Q: The target is the bacterial iron-sulfur cluster assembly protein CyaY: MNSHALDDSRYHTLADATFARIEQRLDDADLDFEVSGGVLTIEMDDGSKIILNRQPPVHEIWLAAKSGGFHFAWDGERWFSKRESASLDELLHRCIRLQGGPELGAP

The starting nanobody, numbered sequentially along its chain, is: EVQLLESGGGLVQPGGSLRLSCAASGRLFDYYFSAWFRQAPGKERELVSEIFLGGRPNYADSVKGRFTISRDNSKNTLYLQMNSLKPEDTAVYYCNAAGQYSNSAGNYWGQGTLVTVSS

Backbone model:
């Protein structure tokens, strides 16, 4: 059972807002990133990457980093990973730091 | 870009086994996620198993110990070995490749293959 059932329209609205906000955070931190086909790719100085992508069929956002792959669902307030007991913003920040990146500003 | 085509579904008795295959037209190792999902009638699509690039496979709790995901690089094919099948495993099974960091980065799904577990 989803923690919150979303329709497709609501999912896309939330996901788009989230990606836009994250792009601004990355920009503010002077991180290089590219967006193509709805996928956000962060280029780390060590040559590694961090990937965020949408997963509409399951109404999720997915994060791929050196430390692992993570899945987030909307819980009514935020994108959250039950497996990791952490939000998308928390895990993204952690992954960036582990791969040599800077502190991010508040979400 | 990649095209994904699942095969291997069918009707099987409880306790039986099936192996699903997902043939890809592009390199599956160019994607961070290679996964199997399933959707039972009247339910949301759910993750069954995934291989994250460079990492260990992950499994949904409901299939751990019974299902094994694997990848054959020479055949560019993702597999799902399903053992000890239960009626609850009845679903359309979908292959997914996602998280590419190239210009053609995307999220690709197959058409699905039906697995029916019934006595």
């Amino acid at each position: 059972m989803n923690s919150h059932a979303l329709d497709d329209s609501r999912y896309h609205t939330l996901a788009d807002a989230t990606f836009a906000r994250i792009e601004q955070r990355l920009d503010d931190a002077d991180l290089d990133f590219e967006v193509s086909g709805g996928v956000l790719t962060i280029e780390m100085d060590d040559g590694s990457k961090i990937i965020l992508n949408r997963q509409p069929p399951v109404h999720e956002i997915w994060l791929a980093a050196k430390s692992g792959g993570f899945h987030f669902a909307w819980d009514g307030e935020r994108w959250f990973s039950k497996r990791e007991s952490a939000s998308l913003d928390e895990l993204l920040h952690r992954c960036i730091r582990l791969q040599g990146g800077p502190e991010l500003g508040a979400p | 870009e990649v095209q994904l085509l699942e095969s291997g579904g069918g009707l099987v008795q409880p306790g039986g086994s099936l192996r699903l295959s997902c043939a890809a037209s592009g390199r599956l190792f160019d994607y961070y996620f290679s996964a199997w999902f399933r959707q039972a009638p009247g339910k949301e699509r759910e993750l069954v198993s995934e291989i994250f690039l460079g990492g260990r496979p992950n499994y949904a709790d409901s299939v751990k110990g019974r299902f094994t995901i694997s990848r054959d690089n020479s055949k560019n094919t993702l597999y799902l070995q399903m053992n000890s099948l239960k009626p609850e495993d009845t679903a359309v099974y979908y292959c997914n490749a996602a998280g590419q960091y190239s210009n053609s980065a995307g999220n690709y799904w197959g058409q699905g293959t039906l697995v029916t577990v019934s006595s």

A: All structures and binding effects here are computed predictions, untested by experiment.

Q: What does F33I/G99N do to the nanobody in the first round?

A: It brings a large predicted loss. In CDR1, Phe33 lies against target Trp62, Leu63, Ala64, Gly69 and His71, while Gly99 in CDR3 grazes target Ile51 and Asn53. The variant cannot be placed reliably. Isoleucine may cover that broad patch less well than a ring, but either change could be responsible.

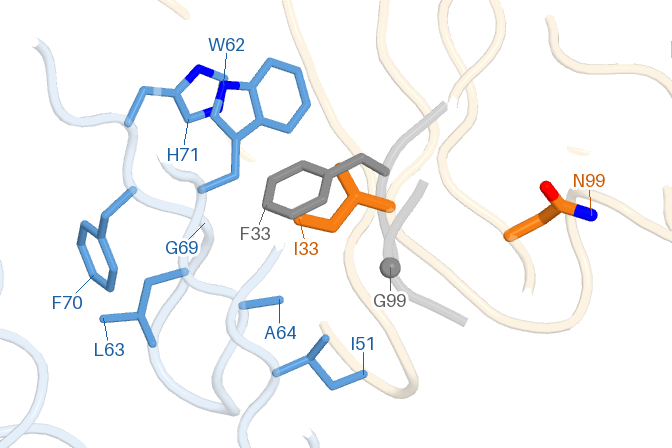
F33I/G99N, with old side chains gray, new ones orange, and target residues, including Trp62, Ala64 and His71, blue. Dashes in these pictures mark polar contacts in a single prediction; the text counts only contacts that most of the models share.

Q: And E50P/Y101D?

A: Predicted binding is much weaker, and no convincing complex emerges. Glu50 in CDR2 normally hydrogen-bonds to target His71, and Tyr101 in CDR3 rests on target Lys49. Proline cannot supply that bond and may distort the backbone, while aspartate gives up the aromatic surface.

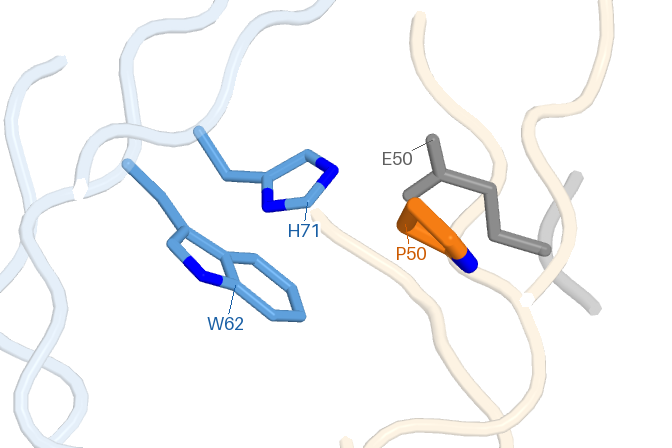
E50P beside target Trp62 and His71.

Q: How does Y32L/N103Q fare?

A: It is predicted to be harmless but no advance, so the starting design remains the incumbent. Leu32 in CDR1 keeps tyrosine's contact with target Ile51 but misses Ala64, and binder Phe33 leaves target His71. In CDR3, Gln103 loses only a faint touch on target Ser36.

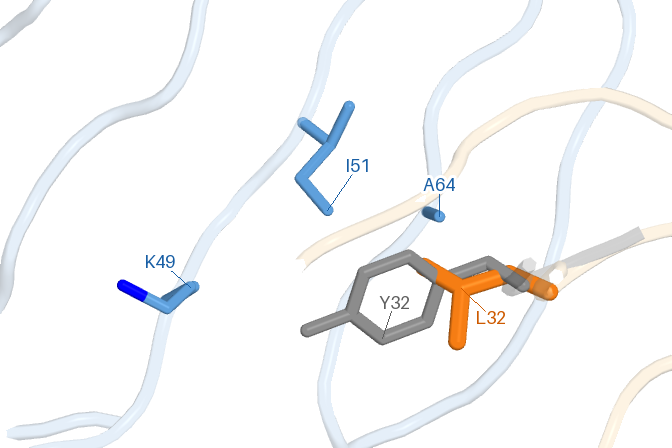
Y32L near target Lys49, Ile51 and Ala64.

Q: What about F52V/G99F?

A: That is a large predicted gain, and it becomes the incumbent. In CDR2, the smaller Val52 retains target Ala64 and Gly69 but releases Gly68, while Phe99 finds no lasting partner. The nanobody shifts: its Tyr32 reaches target Val39, its framework Leu47 meets target Trp62, and its Phe33 trades target Leu63, Gly69 and His71 for Asn53. Reseating may explain the gain, though neither change is isolated.

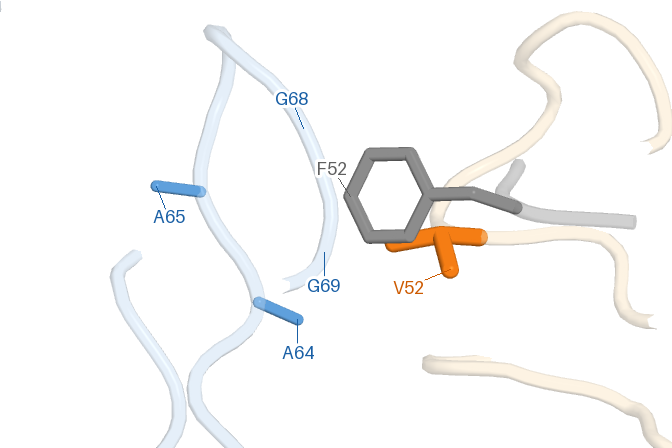
F52V alongside target Ala64, Gly68 and Gly69.

Q: With those carried forward, what comes of L28T/N107F?

A: The result is a far poorer predicted binder. Asn107 in CDR3 hydrogen-bonds to target Gln55 and the backbone of target Arg54. Phenylalanine leans on target Asn53 and Gln55, but its ring cannot make those bonds. Position 28 in CDR1 stays off the target either way, which casts suspicion on N107F.

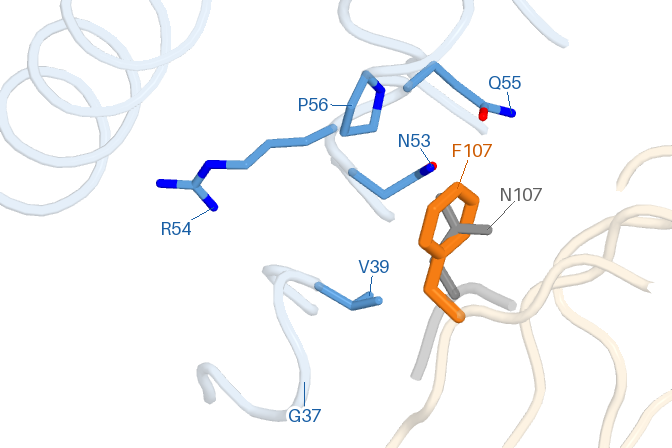
N107F with target Asn53, Arg54 and Gln55.

Q: What happens with V52Y/N96W?

A: Predicted binding is far weaker. Tyr52 leaves target Ala64 and Gly69 and merely skims Ala65 and Lys66. In CDR3, Trp96 replaces a hydrogen bond to target Gln55 with packing against Gln55 and Trp62. Neighboring contacts rearrange, suggesting that the added bulk is hard to accommodate.

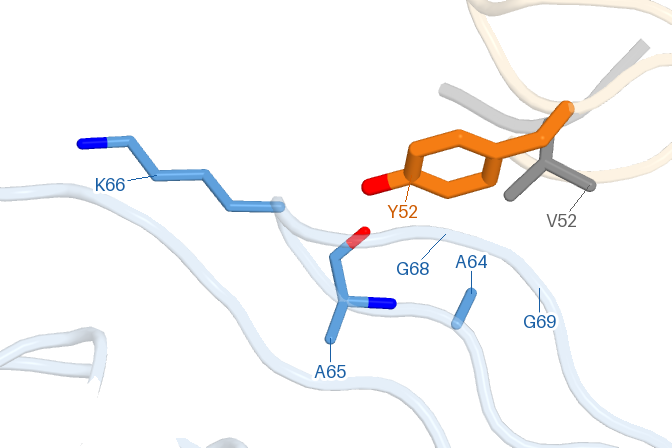
V52Y among target Ala64, Ala65, Lys66 and Gly69.

Q: And V52I/N107S?

A: This pair is predicted to be very harmful. Ile52 keeps valine's partners. Ser107 hydrogen-bonds to target Asn53 and, backbone to backbone, Gly37, instead of Arg54 and Gln55. Polarity alone seems insufficient at binder position 107; the particular partners probably matter.

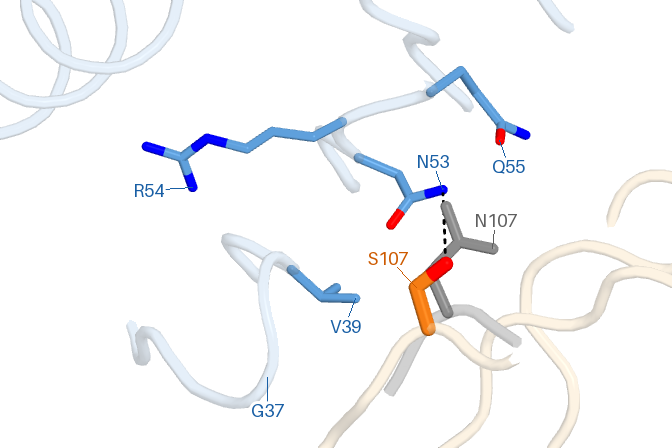
N107S near target Gly37, Asn53, Arg54 and Gln55.

Q: How about Y32G/E50K?

A: It gives a predicted loss. Binder Tyr32 covers target Val39 and Ile51 and hydrogen-bonds to Thr41, whereas glycine only brushes the surface. Lys50 still bonds to target His71 and also lies against Trp62. The nanobody moves, bringing its Phe29 and Tyr31 onto the target but pulling framework Arg45 off target Pro57 and Val58.

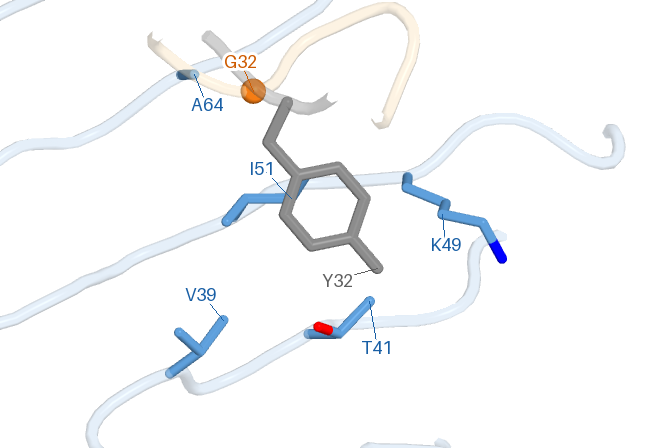
Y32G facing target Val39, Thr41 and Ile51.

Q: What does L53V/N96T do?

A: It makes a much poorer predicted binder, with no dependable placement. Leu53 in CDR2 normally reaches target Ile51, Ala64 and Ala65, and binder Asn96 bonds to target Gln55. Both replacements are shorter and branch near the backbone, so they may fall short despite their similar chemistry.

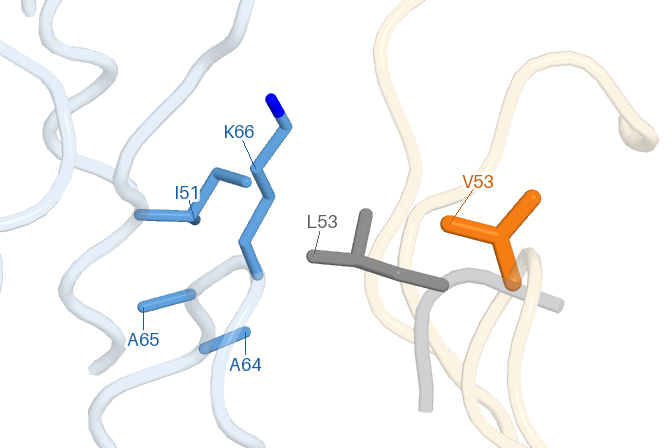
L53V, laid onto the earlier design's pose, near target Ile51, Ala64 and Ala65.

Q: And Y32R/L53P?

A: The predicted loss is large, and the binding arrangement is uncertain. Binder Tyr32 and Leu53 both cover target Ile51 in the incumbent. Arginine would bring charge to that nonpolar patch, while proline would shorten the reach of CDR2 and constrain its backbone.

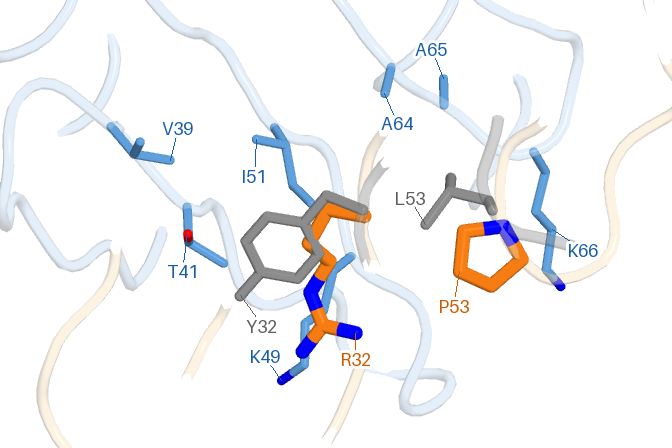
Y32R/L53P with target Val39, Thr41, Ile51 and Ala64.

Q: What is the effect of L53R/S104I?

A: Predicted binding is weaker. Arg53 holds none of leucine's contacts, and binder Val52 loses target Ala64. Position 104 in CDR3 just grazes target Ser36 before and after, so lost nonpolar packing in CDR2 is the likelier cause.

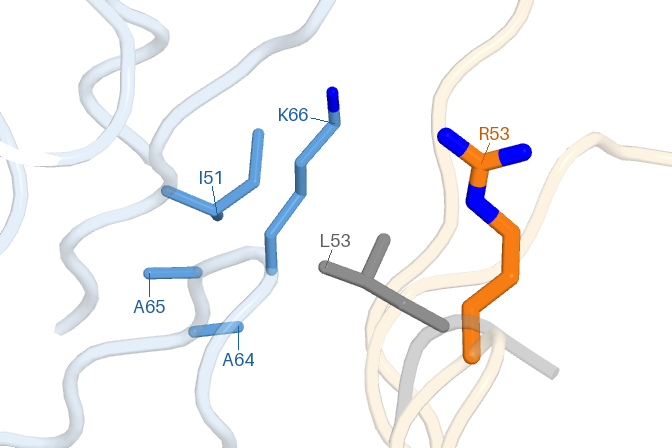
L53R beside target Ile51, Ala64 and Ala65.

Q: How does S104F/N107W turn out?

A: It is predicted to be very harmful. Phe104 still only skims target Ser36. Trp107 abandons asparagine's hydrogen bonds to spread over target Ile51, Asn53, Trp62 and Ala64. The nanobody shifts, and its Glu50 gains a salt bridge to target Arg83, but the contacts gained with F52V/G99F disappear. New contacts evidently need not repay those they displace.

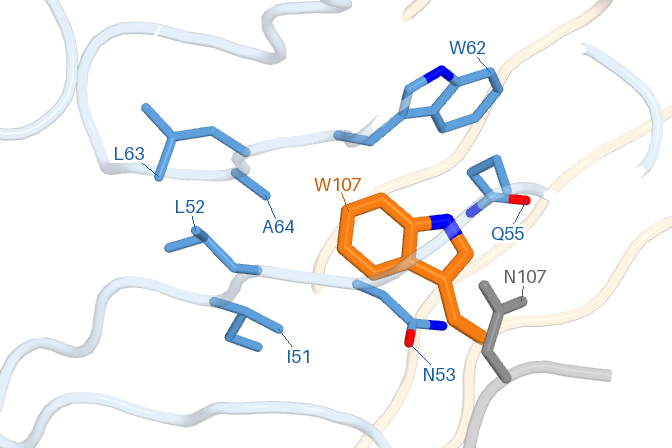
N107W among target Ile51, Asn53, Trp62 and Ala64.

Q: What about G106E/N107F?

A: Predicted binding is much weaker, without a trustworthy model of the complex. Gly106 in CDR3 sits close to target Gly37 and Val39, where glutamate may lack room, and Phe107 again removes the amide that bonds to target Arg54 and Gln55.

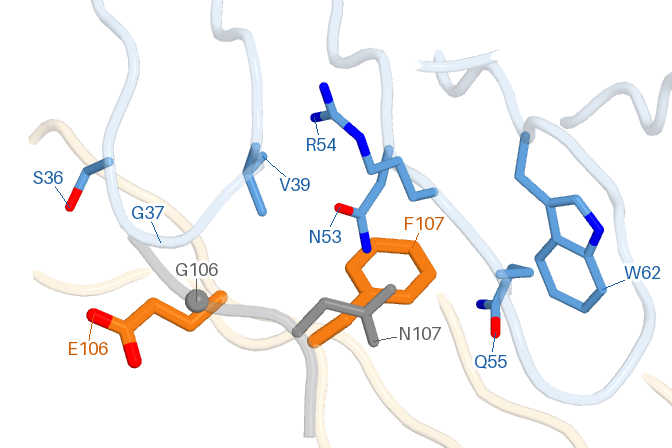
G106E/N107F near target Gly37, Val39, Arg54 and Gln55.

Q: And F33N/V52K?

A: A large predicted loss follows, and the variant has no clear seat. In the incumbent, Phe33 rests against target Asn53 and Trp62, and Val52 against target Ala64 and Gly69. An amide and a charged side chain probably suit these largely nonpolar contacts poorly.

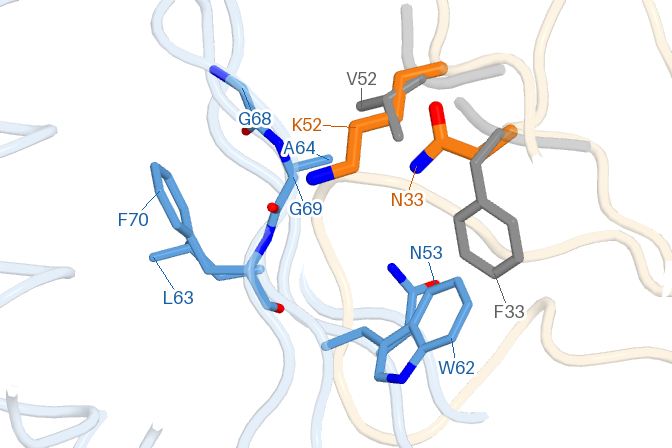
F33N/V52K, laid onto the earlier design's pose, with target Asn53, Trp62, Ala64 and Gly69.

Q: What does V52F/N107F give?

A: A far poorer predicted binder. Phe107 again swaps hydrogen bonds for packing against target Asn53 and Gln55. The restored Phe52 meets only target Gly69, and binder Leu53 loses target Ala64 and Ala65. Since other N107F variants also fare badly, the reversal's own cost is unclear.

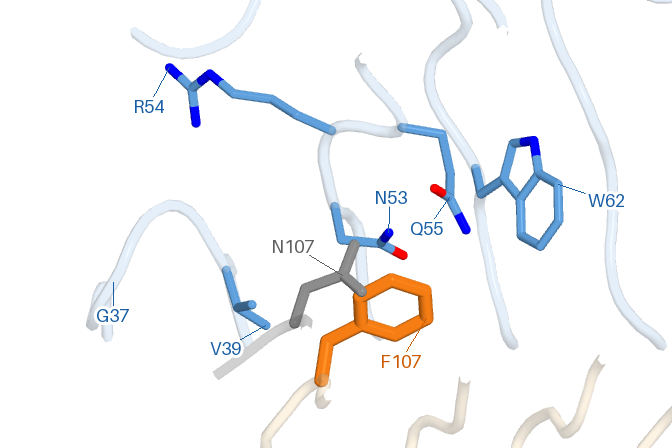
N107F beside target Asn53, Arg54, Gln55 and Trp62.

Q: How about V52L/G106I?

A: Predicted binding is far weaker. Leu52 keeps target Gly69 but not Ala64. Ile106 hardly reaches target Val39, and its neighbor Ala105 loses its contact with that valine and its backbone hydrogen bond to target Ser36. Glycine may be what lets this stretch of CDR3 lie close.

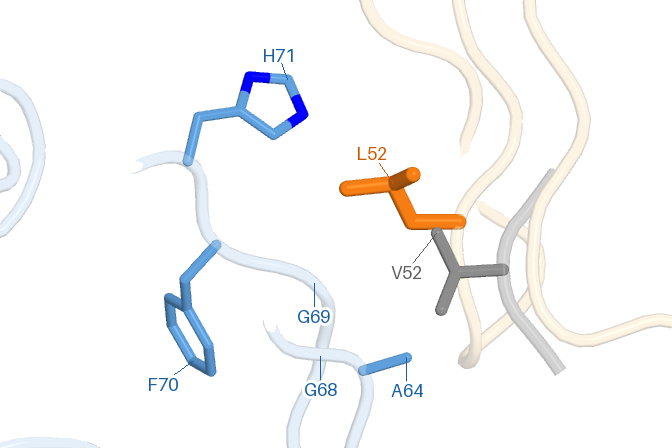
V52L near target Ala64, Gly68 and Gly69.

Q: What happens with F99A/A105I?

A: It is predicted to be helpful and becomes the incumbent. Ile105 gives up alanine's backbone bond to target Ser36 but extends from Val39 to Ile51, a plausible match for a branched hydrocarbon. Ala99, like Phe99, has no stable partner, though it could contribute indirectly. Binder Tyr32 trades target Val39 for Ala64, which binder Val52 and Leu53 release, and binder Phe33 gains target Ile51 and Leu63.

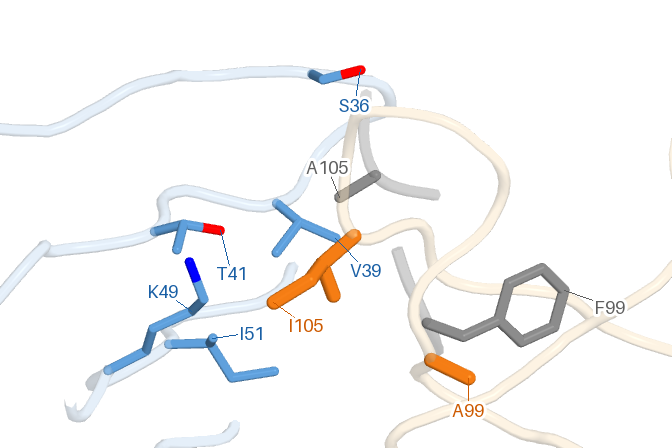
F99A/A105I with target Ser36, Val39 and Ile51.

Q: On that incumbent, what does S104K/I105Y do?

A: It produces a predicted loss. Binder Ser104 now hydrogen-bonds to target Ser36, whereas lysine only rests against it. Tyr105 keeps target Ile51 but leaves Val39 for Thr41 and Lys49, and binder Phe33 loses target Ile51. The ring may be too long for the spot isoleucine fills.

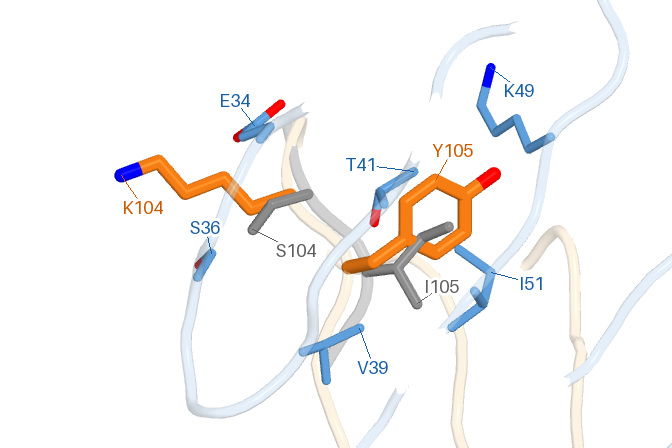
S104K/I105Y near target Ser36, Val39, Thr41, Lys49 and Ile51.

Q: And E50L/I105Q?

A: That is predicted to be very harmful. Leu50 exchanges the hydrogen bond to target His71 for contact with Trp62. Gln105 bonds to target Thr41 and the backbones of Glu34 and Val39, but leaves Ile51. Binder Tyr32 and Phe33 also lose their recently gained contacts. The added polar bonds apparently do not compensate.

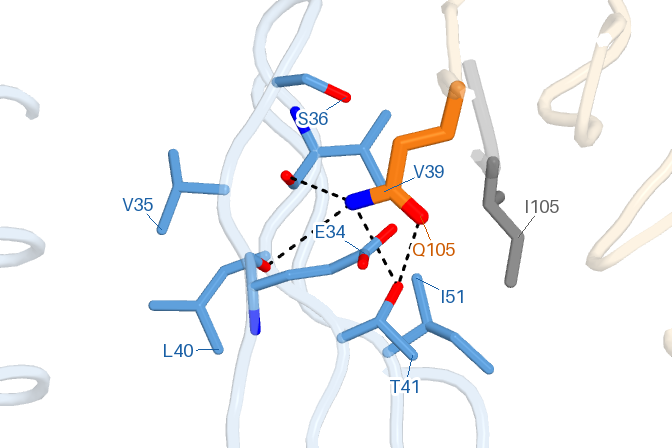
I105Q among target Glu34, Val39, Thr41 and Ile51.

Q: Which design is best overall?

A: The incumbent, carrying F52V/G99A/A105I, is a much better predicted binder than the start, and its interface is modeled with confidence: EVQLLESGGGLVQPGGSLRLSCAASGRLFDYYFSAWFRQAPGKERELVSEIVLGGRPNYADSVKGRFTISRDNSKNTLYLQMNSLKPEDTAVYYCNAAAQYSNSIGNYWGQGTLVTVSS

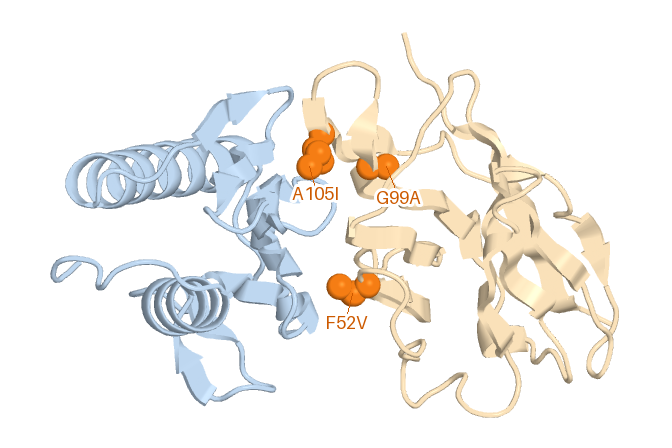
The whole final complex, with the target pale blue, the binder pale orange, and side chains that differ from the start as orange spheres.

Q: What does this target want from a binder?

A: The predictions favor nonpolar cover for its strands. Binder Phe33 spans target Ile51, Trp62, Leu63 and Ala64, and binder Ile105 bridges target Val39 and Ile51. Binder Tyr32 joins them, though leucine is tolerated there in the starting design. In CDR2, compact Val52 and nonpolar Leu53 meet target Gly69 and Ala65. Framework Phe37, Arg45, Leu47 and Trp109 together cover target Pro57, Val58 and Trp62.

They also favor precisely placed polar groups: binder Asn96, Asn107 and Trp109 bonding to target Gln55, binder Glu50 to target His71, and binder Ser104 to target Ser36. They disfavor replacing either asparagine, adding bulk at binder positions 52 or 106, and putting charged or polar groups in place of binder Phe33, Val52, Leu53 or Ile105. Because the changes come in pairs, each single-position preference remains an inference.